# A minibinder for cellular retinoic acid-binding protein 1, one mutation at a time

The starting design is a helical minibinder of 93 residues that rests its first two helices against cellular retinoic acid-binding protein 1, a retinoic acid carrier of jawed vertebrates.

Target sequence: MPNFAGTWKMKSSENFDELLRALGVNAMLRKVAVAAASKPHVEIRQDGDQFYIKTSTTVRTTEINFQVGESFQEETVDGRKCRSLATWENENKIYCKQTLIEGEGPKTYWTRELVNDELILTFGADDVVCTRIYVRE

Starting binder sequence: SEEEEAIEEELEDLEEEIEIARKELKMLRALRKDPSGLSPKQQRLVKRWFKEAKKYLRKLKARYRKAMKKHGGGNGEFEYKDKEDKAEEAADQ

In silico complex, binder last:
């Protein structure tokens, strides 16, 4: 069974600006967010279905602790509070549905998948998909 | 050696991150000084991100100094730019 644990650095990113635009983020703020997200530091700890994921950028550090199958609170990419539920889509891929706690907006989700020692992170907002690929540090 | 190469790679990565962080902070300073095109929610976000961006830059510079000690020396360009950063931080008051 693949193990997500480790420290990861980003190798590539596609459609992050497009994702933020779909989320309604102001153009000036998108410039900052794209720059901030260009070299994220990611630390993952995993014990079976229990995960800790820390993502650090210049403007934001997030930490989430969750059990696959149990809902938890986090924030969408654009910083709105949501209730999330992660499930195993297959042996190597976690799919996480997000539901806004307050207000309305695009439907969002993320996935994290291990493929050939790479971590593939997707963010979805309605029909827009951003793909970010990480390698171990 | 493998250890020396790893430290040199870390220094290069940190230099890149620091430069990105500086550019972001410059953009956030501009938005903080002229918020006229921002909604109230966006103005609050700029203030939050500005605080975090300054903190993050300080952390990156601390990591860089630690790695410089392992490499066996200082870096004059780093120290010069660090002084510029501190002058800008003082002006933020």
């Amino acid at each position: 069974m693949p193990n997500f644990a480790g420290t990861w650095k980003m190798k590539s990113s596609e459609n992050f600006d497009e994702l933020l635009r779909a989320l309604g983020v102001n153009a000036m703020l998108r410039k900052v967010a794209v720059a901030a997200a260009s070299k994220p530091h990611v630390e993952i700890r995993q014990d079976g279905d229990q995960f800790y994921i820390k993502t650090s950028t210049t403007v934001r550090t997030t930490e989430i602790n969750f059990q696959v199958g149990e809902s938890f609170q986090e924030e969408t990419v654009d910083g709105r509070k949501c209730r999330s539920l992660a499930t195993w889509e297959n042996e190597n891929k976690i799919y996480c549905k997000q539901t806004l706690i307050e207000g309305e907006g695009p439907k969002t989700y993320w996935t994290r998948e291990l493929v050939n020692d790479e971590l593939i992170l997707t963010f979805g907002a309605d029909d827009v998909v951003c793909t970010r690929i990480y390698v171990r540090e | 050696s493998e250890e020396e190469e790893a430290i040199e790679e870390e220094l290069e990565d940190l230099e890149e991150e620091i430069e990105i962080a500086r550019k972001e902070l410059k953009m956030l300073r501009a938005l903080r000084k002229d918020p006229s095109g921002l909604s109230p929610k966006q103005q609050r976000l700029v203030k939050r991100w500005f605080k975090e961006a300054k903190k993050y830059l300080r952390k990156l510079k601390a990591r860089y100094r630690k790695a410089m000690k392992k490499h066996g020396g200082g870096n004059g360009e780093f120290e010069y730019k660090d002084k510029e950063d501190k002058a800008e931080e003082a002006a933020d008051q």

Binder helix 1 runs from the target's Lys39, which pairs with binder Glu16, along a target helix bearing Ala36, Ala35, Val32, Lys31 and Met28. Midway, binder Glu24 hydrogen-bonds to target Thr58 and the backbone of Ala36. On binder helix 2, Trp49 lies against target Val32, Ala33 and Val59, while binder Glu52 and Tyr56 meet the target loop carrying Thr58 and Val59. Binder Arg48 forms a salt bridge with target Glu75.

Each candidate is a mutation of the baseline, the best design so far, and is ranked against it. All structures and binding effects here are computed predictions, not experimental measurements.

## 1. Y56M

Binder Tyr56, on helix 2, rests against target Thr58. The binder is modified through Y56M, and its predicted affinity rises.

Met56 lies against target Val59 instead. Binder Glu52 gains contact with target Arg60, while binder Glu24 loses its hydrogen bond to target Thr58. A flexible, nonpolar chain may fit this loop more easily than a rigid ring. Y56M joins the baseline.

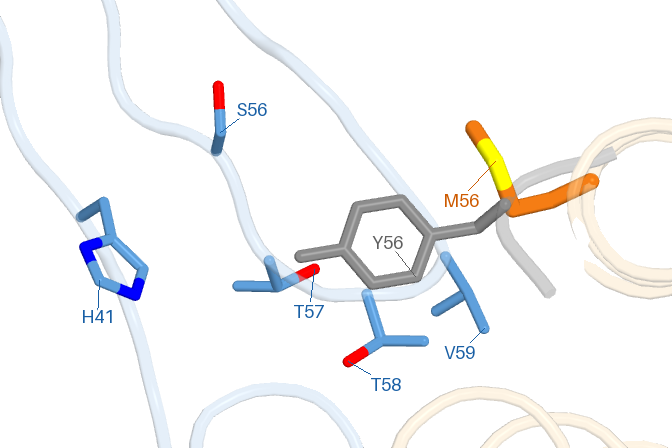
Y56M beside target Thr57, Thr58 and Val59, with the old side chain in gray, the new one in orange and target residues in blue. These views use one predicted model apiece and draw its polar contacts as dashes; only those that persist from model to model count as bonds in the text.

## 2. M27I

In the baseline, Met27 on binder helix 1 touches target Met28, Lys31 and Val32. M27I seems to enhance predicted affinity greatly.

Ile27 sits against target Met28 and Val32. Along the same binder helix, Glu17 meets target Lys39, Ile20 meets target Ala35, and Glu24 recovers its bond to target Thr58, though on helix 2 Glu52 leaves target Arg60. The compact, branched isoleucine may let all of helix 1 settle better. M27I is carried forward.

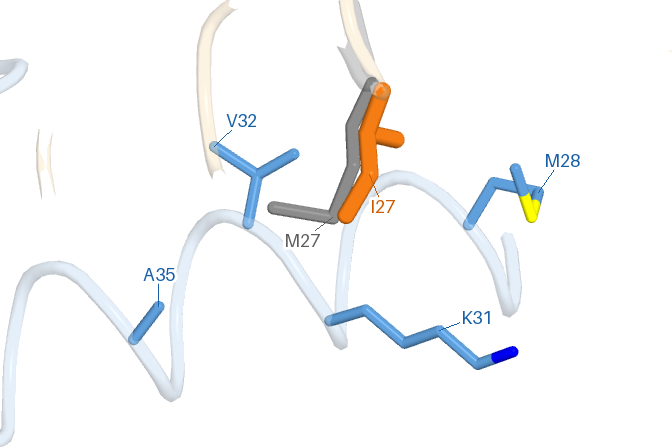
M27I with target Met28, Lys31, Val32 and Ala35.

## 3. A53L

Binder Ala53, on helix 2, only grazes target Thr58 and Val59. With A53L, the binder is predicted to bind far less tightly.

Leucine makes fuller contact with both, and binder Glu24 gains target Ala35, but binder Glu52 loses target Val59. The gap probably has little spare room, so added bulk could displace neighbors even as it makes contacts of its own. Ala53 stays.

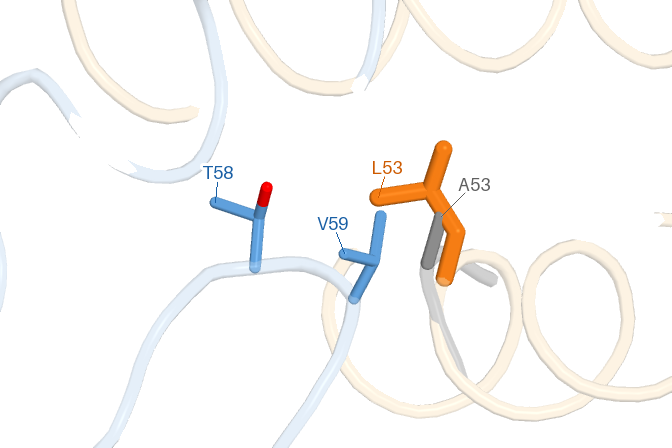
A53L with target Thr58 and Val59.

## 4. E16H

Binder Glu16, on helix 1, forms a salt bridge with target Lys39. For E16H, the computed affinity goes down.

His16 hardly reaches the lysine and, being mostly neutral, is a poor substitute for a carboxylate. Binder Glu17 takes up a salt bridge with target Lys39, apparently without making up the loss. The baseline keeps Glu16.

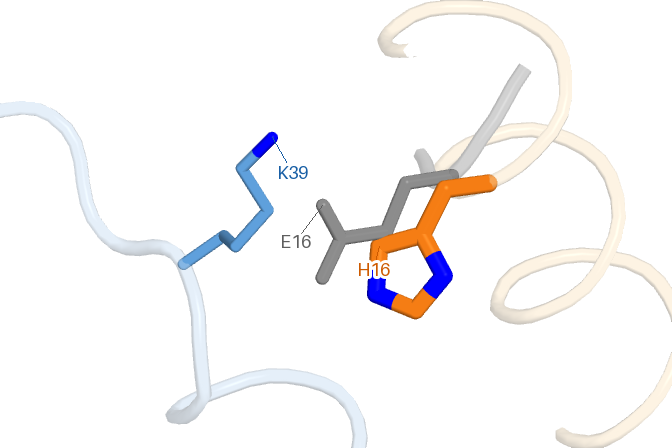
E16H with target Lys39.

## 5. I27A

Binder Ile27 lies against Met28 and Val32 on the target helix. When I27A trims this side chain, predicted affinity falls sharply.

Ala27 keeps only a glancing contact with target Val32. Alanine favors helices, but its methyl group is probably too small to cover this nonpolar patch. Ile27 is retained.

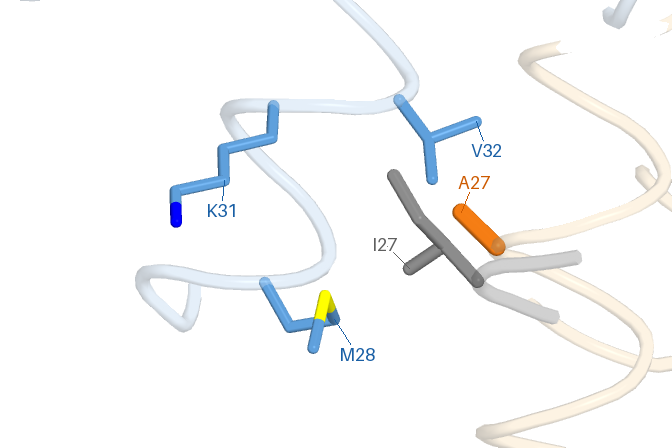
I27A with target Met28, Lys31 and Val32.

## 6. V46A

Binder Val46, on helix 2, presses against target Leu29. V46A seems to enhance affinity in the model.

Ala46 merely brushes that leucine, and the backbone of binder Gly37 gains a hydrogen bond to target Asn26. Less bulk may allow the binder's loop to approach, and alanine's greater preference for a helix could also help. V46A enters the baseline.

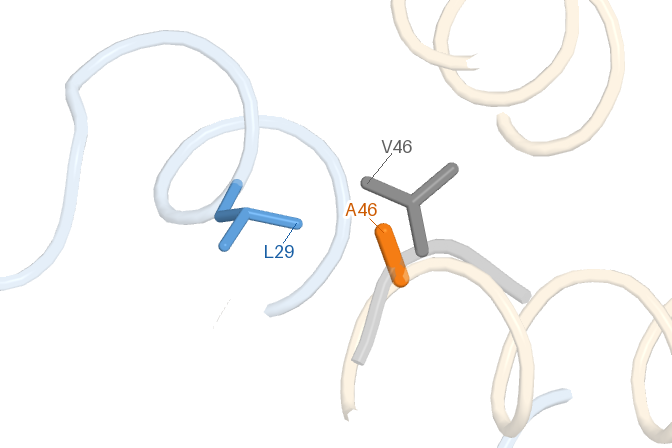
V46A with target Leu29.

## 7. K83E

Binder Lys83 sits on helix 3 and has no lasting contact with the target. With K83E, the binder is expected to bind about as tightly.

Glu83 also stays clear of the target, so the charge reversal is probably too remote to matter. The mutation is not kept.

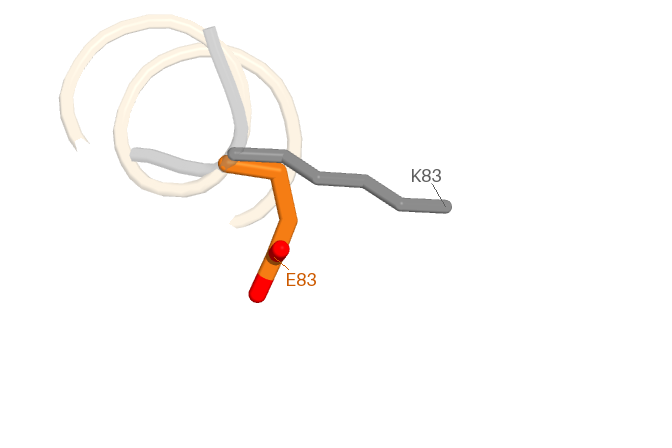
K83E, with no target residue near enough to be drawn.

## 8. K41L

Binder Lys41, on helix 2, lies alongside target Arg80. The affinity prediction for K41L comes out essentially flat.

Leu41 touches the same arginine, and binder Gln42 gains contact with target Val25 and a hydrogen bond to the backbone of target Asn26. Neither these additions nor removing a positive charge beside the arginine seems to count for much. Lys41 stays.

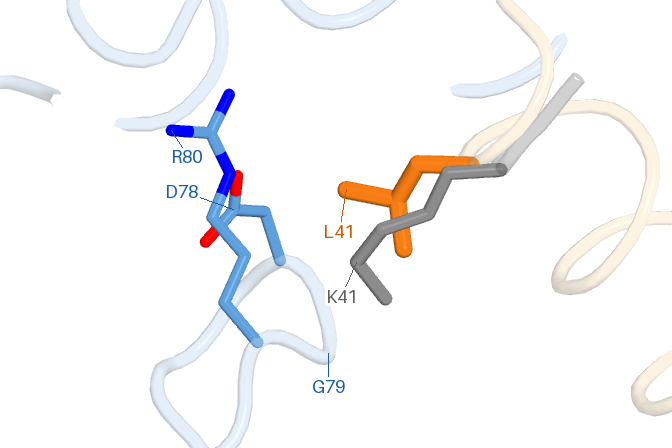
K41L with target Asp78, Gly79 and Arg80.

## 9. G37T

Gly37, in the loop between binder helices 1 and 2, hydrogen-bonds through its backbone to target Asn26. The loop is modified through G37T, and predicted affinity holds steady.

Thr37 keeps that bond and adds a side-chain hydrogen bond to the same asparagine. Polar groups give up bonds to water when they pair, which may cancel the gain. The baseline is unchanged.

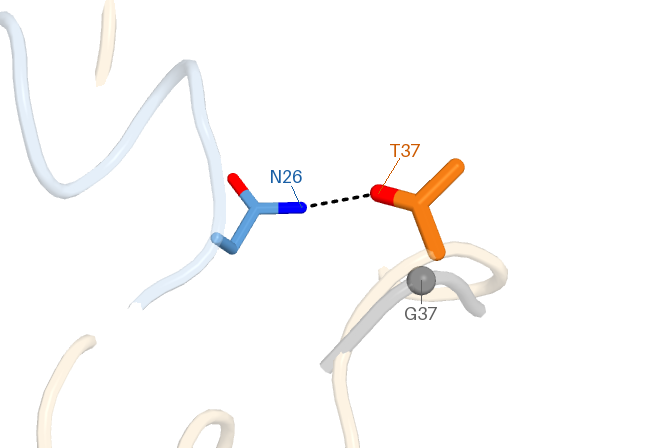
G37T with target Asn26.

## 10. Q42M

Binder Gln42, on helix 2, touches target Asn26 and Leu29 and hydrogen-bonds to the backbone of target Gly24. Q42M seems to leave modelled affinity intact.

Met42 exchanges that bond for contact with target Val25. Binder Lys41 gains a salt bridge to target Asp78, and binder Ala46 closes on target Leu29, but the binder's Gly37 and Leu38 lose their respective holds on target Asn26 and Leu29. These shifts plausibly balance, and Gln42 stays.

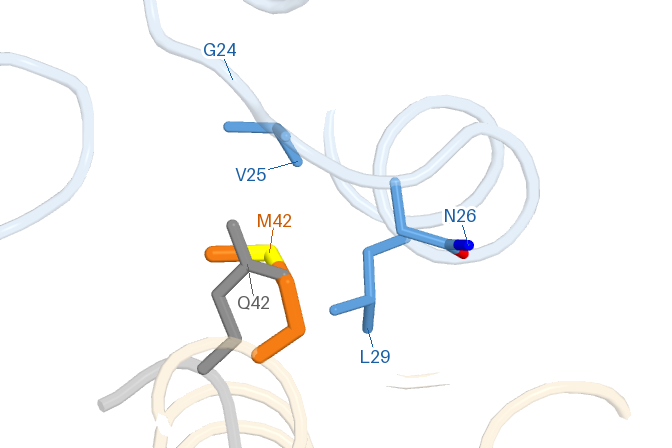
Q42M with target Gly24, Val25, Asn26 and Leu29.

## 11. W49V

Binder Trp49 spans Leu29, Val32 and Ala33 on the target helix and Val59 on the neighboring target loop. With W49V, the binder is predicted to bind much less tightly.

Val49 reaches only target Val59. The salt bridge from binder Arg48 to target Glu75 disappears, as does a hydrogen bond from binder Glu17 to target His41. Valine appears too short to fill the space between helix and loop, and it is set aside.

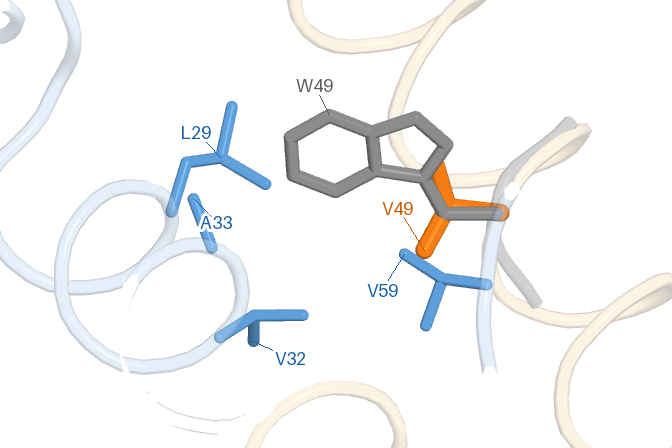
W49V with target Leu29, Val32, Ala33 and Val59.

## 12. W49F

This candidate puts phenylalanine where binder Trp49 meets target Leu29, Val32, Ala33 and Val59. For W49F, computed affinity is about level.

Phe49 keeps all these partners except Ala33, and binder Gln42 gains a hydrogen bond to the backbone of target Asn26. An aromatic ring that reaches both helix and loop seems sufficient, even without tryptophan's ring nitrogen. The baseline keeps Trp49.

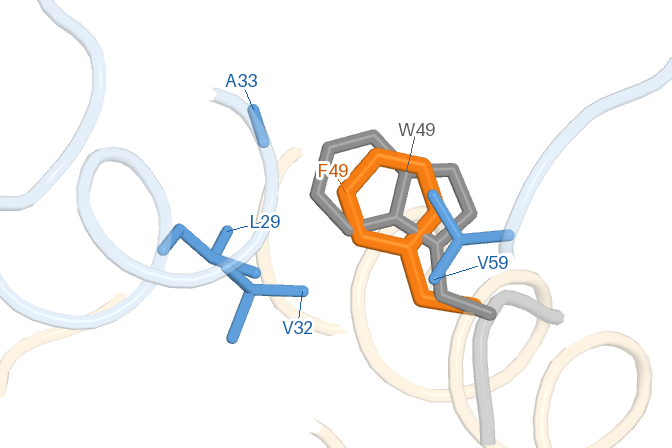
W49F with target Leu29, Val32, Ala33 and Val59.

## 13. E17M

Binder Glu17, on helix 1, leans on target Lys39 and hydrogen-bonds to target His41. After E17M is introduced, predicted affinity scarcely moves.

Met17 gives up the hydrogen bond but still touches the lysine, which binder Ile20 now meets too. The bond may be worth little, or the added packing may replace it. Glu17 is retained.

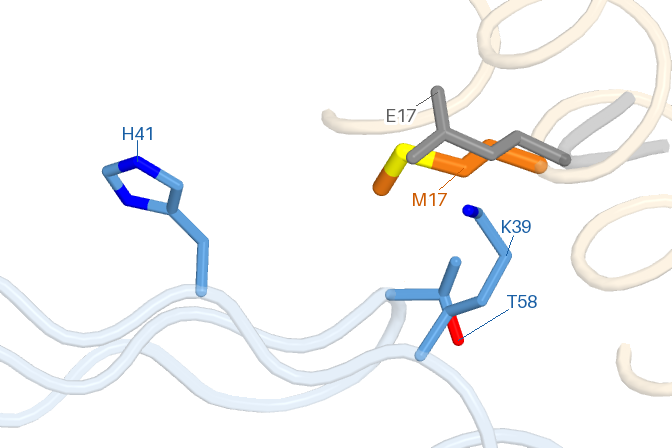
E17M with target Lys39, His41 and Thr58.

## 14. W49R

Here arginine replaces binder Trp49 amid target Leu29, Val32, Ala33 and Val59. W49R seems to diminish predicted affinity severely.

The model cannot place this binder reliably, so there are no new contacts to interpret. A likely cause is the cost of burying a charge among nonpolar side chains. Trp49 stays.

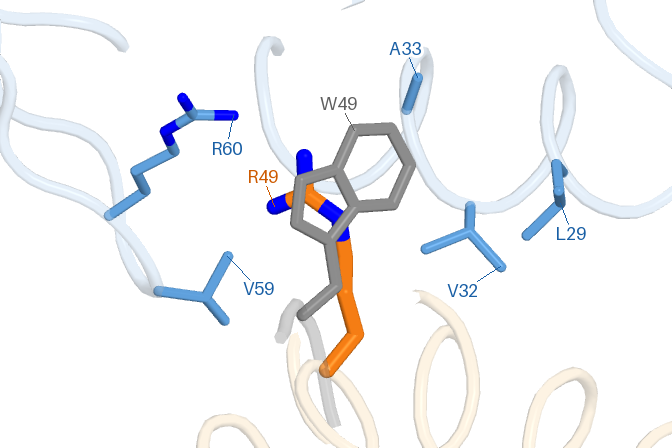
W49R with target Leu29, Val32, Ala33, Val59 and Arg60.

## 15. E52N

Binder Glu52, on helix 2, rests on target Val59. With E52N, the binder appears in the model to bind just as tightly.

Asn52 still touches the valine and also hydrogen-bonds to its backbone. The negative charge looks dispensable, or else the new bond offsets its removal. The mutation is not carried forward.

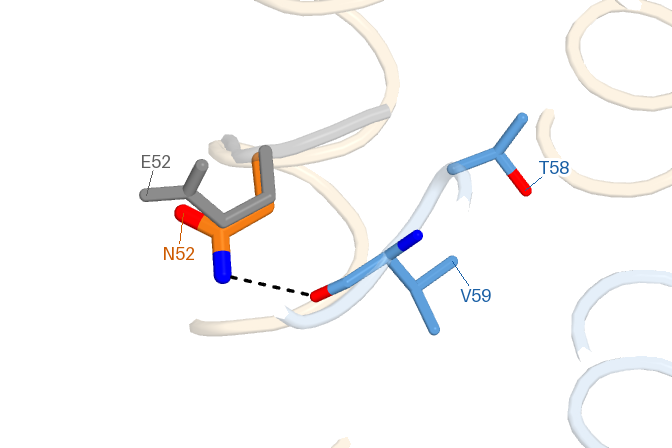
E52N with target Thr58 and Val59.

## 16. K41Q

Glutamine replaces binder Lys41, the neighbor of target Arg80. The prediction for K41Q shows no clear change in affinity.

Gln41 instead hydrogen-bonds to the backbone of target Asp78, while binder Glu17 loses its bond to target His41. This may be an even exchange of modest interactions. Lys41 is kept.

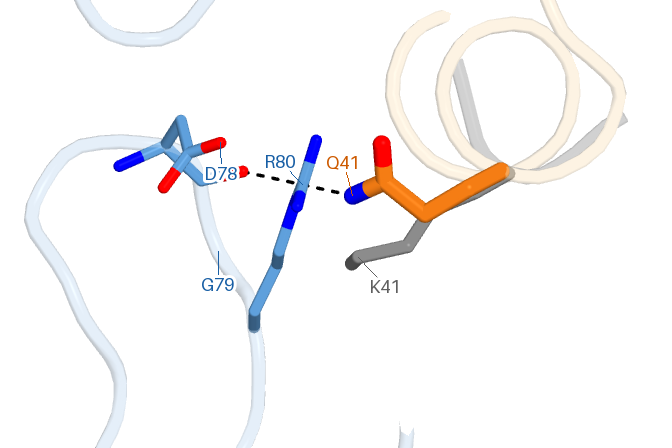
K41Q with target Asp78, Gly79 and Arg80.

## 17. L31V

Binder Leu31, on helix 1, contacts target Met28 and Leu29. L31V shortens the side chain, and predicted affinity holds steady.

Val31 touches only target Met28, which suggests that reaching Leu29 from here is optional, perhaps because other binder residues also cover it. The baseline keeps Leu31.

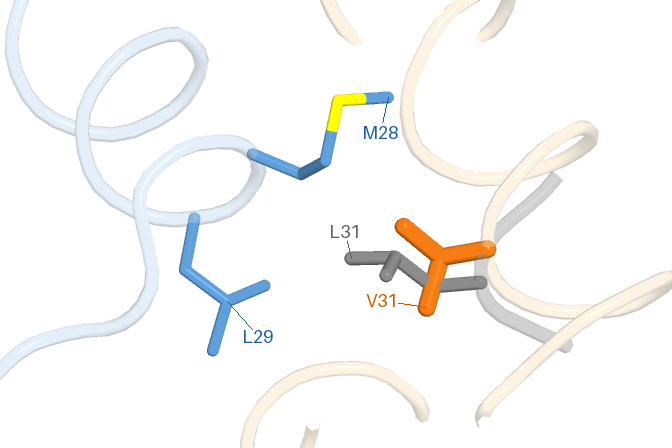
L31V with target Met28 and Leu29.

## 18. K41D

This mutation reverses the charge of binder Lys41, which lies against target Arg80. K41D seems to leave predicted affinity much as it is.

Asp41 makes no persistent target contact, despite its opposite charge to the arginine. With lysine, leucine, glutamine and aspartate ranking alike, this position probably contributes little. K41D is not adopted.

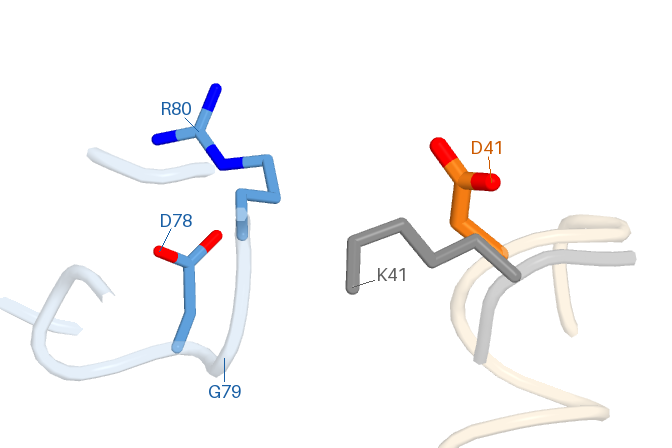
K41D with target Asp78, Gly79 and Arg80.

## The resulting design

The best design overall is Y56M/M27I/V46A, the baseline since candidate 6. It ranks far above the start in the predictions, and its interface is modelled with confidence.

Final binder sequence: SEEEEAIEEELEDLEEEIEIARKELKILRALRKDPSGLSPKQQRLAKRWFKEAKKMLRKLKARYRKAMKKHGGGNGEFEYKDKEDKAEEAADQ

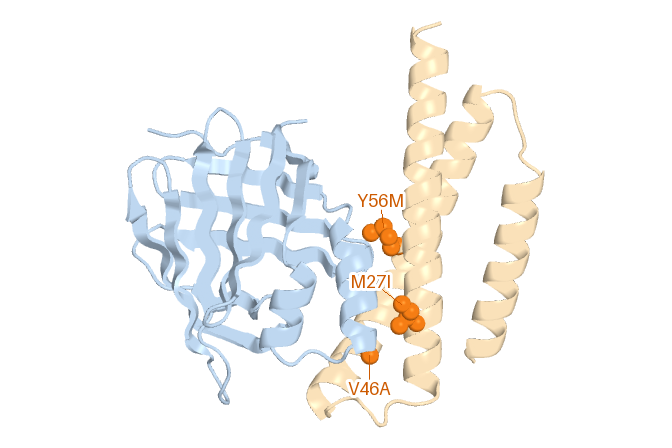
The whole final complex, with the target in pale blue, the binder in pale orange and side chains that differ from the start as orange spheres.

## What this target wants from a binder

The predictions favor well-fitted nonpolar side chains against the target's helix at Met28, Leu29 and Val32 and its loop at Thr58 and Val59. Binder position 27 does best with isoleucine among the residues tried, and position 49 with an aromatic ring, either tryptophan or phenylalanine. Methionine is preferred to tyrosine at 56, and alanine to the larger residues tried at 46 and 53.

Among polar contacts, the predictions favor glutamate at binder position 16, opposite target Lys39. Binder Glu24 and Arg48 also make polar contacts in the final model, but their importance is untested. Binder positions 17, 31, 37, 41, 42, 52 and 83 tolerate the substitutions tried, and an added hydrogen bond does not by itself ensure tighter predicted binding.

The changes to avoid, by these predictions, are shrinking binder position 27 to alanine, putting a small or charged residue at 49, crowding 53, and giving up the salt bridge at 16.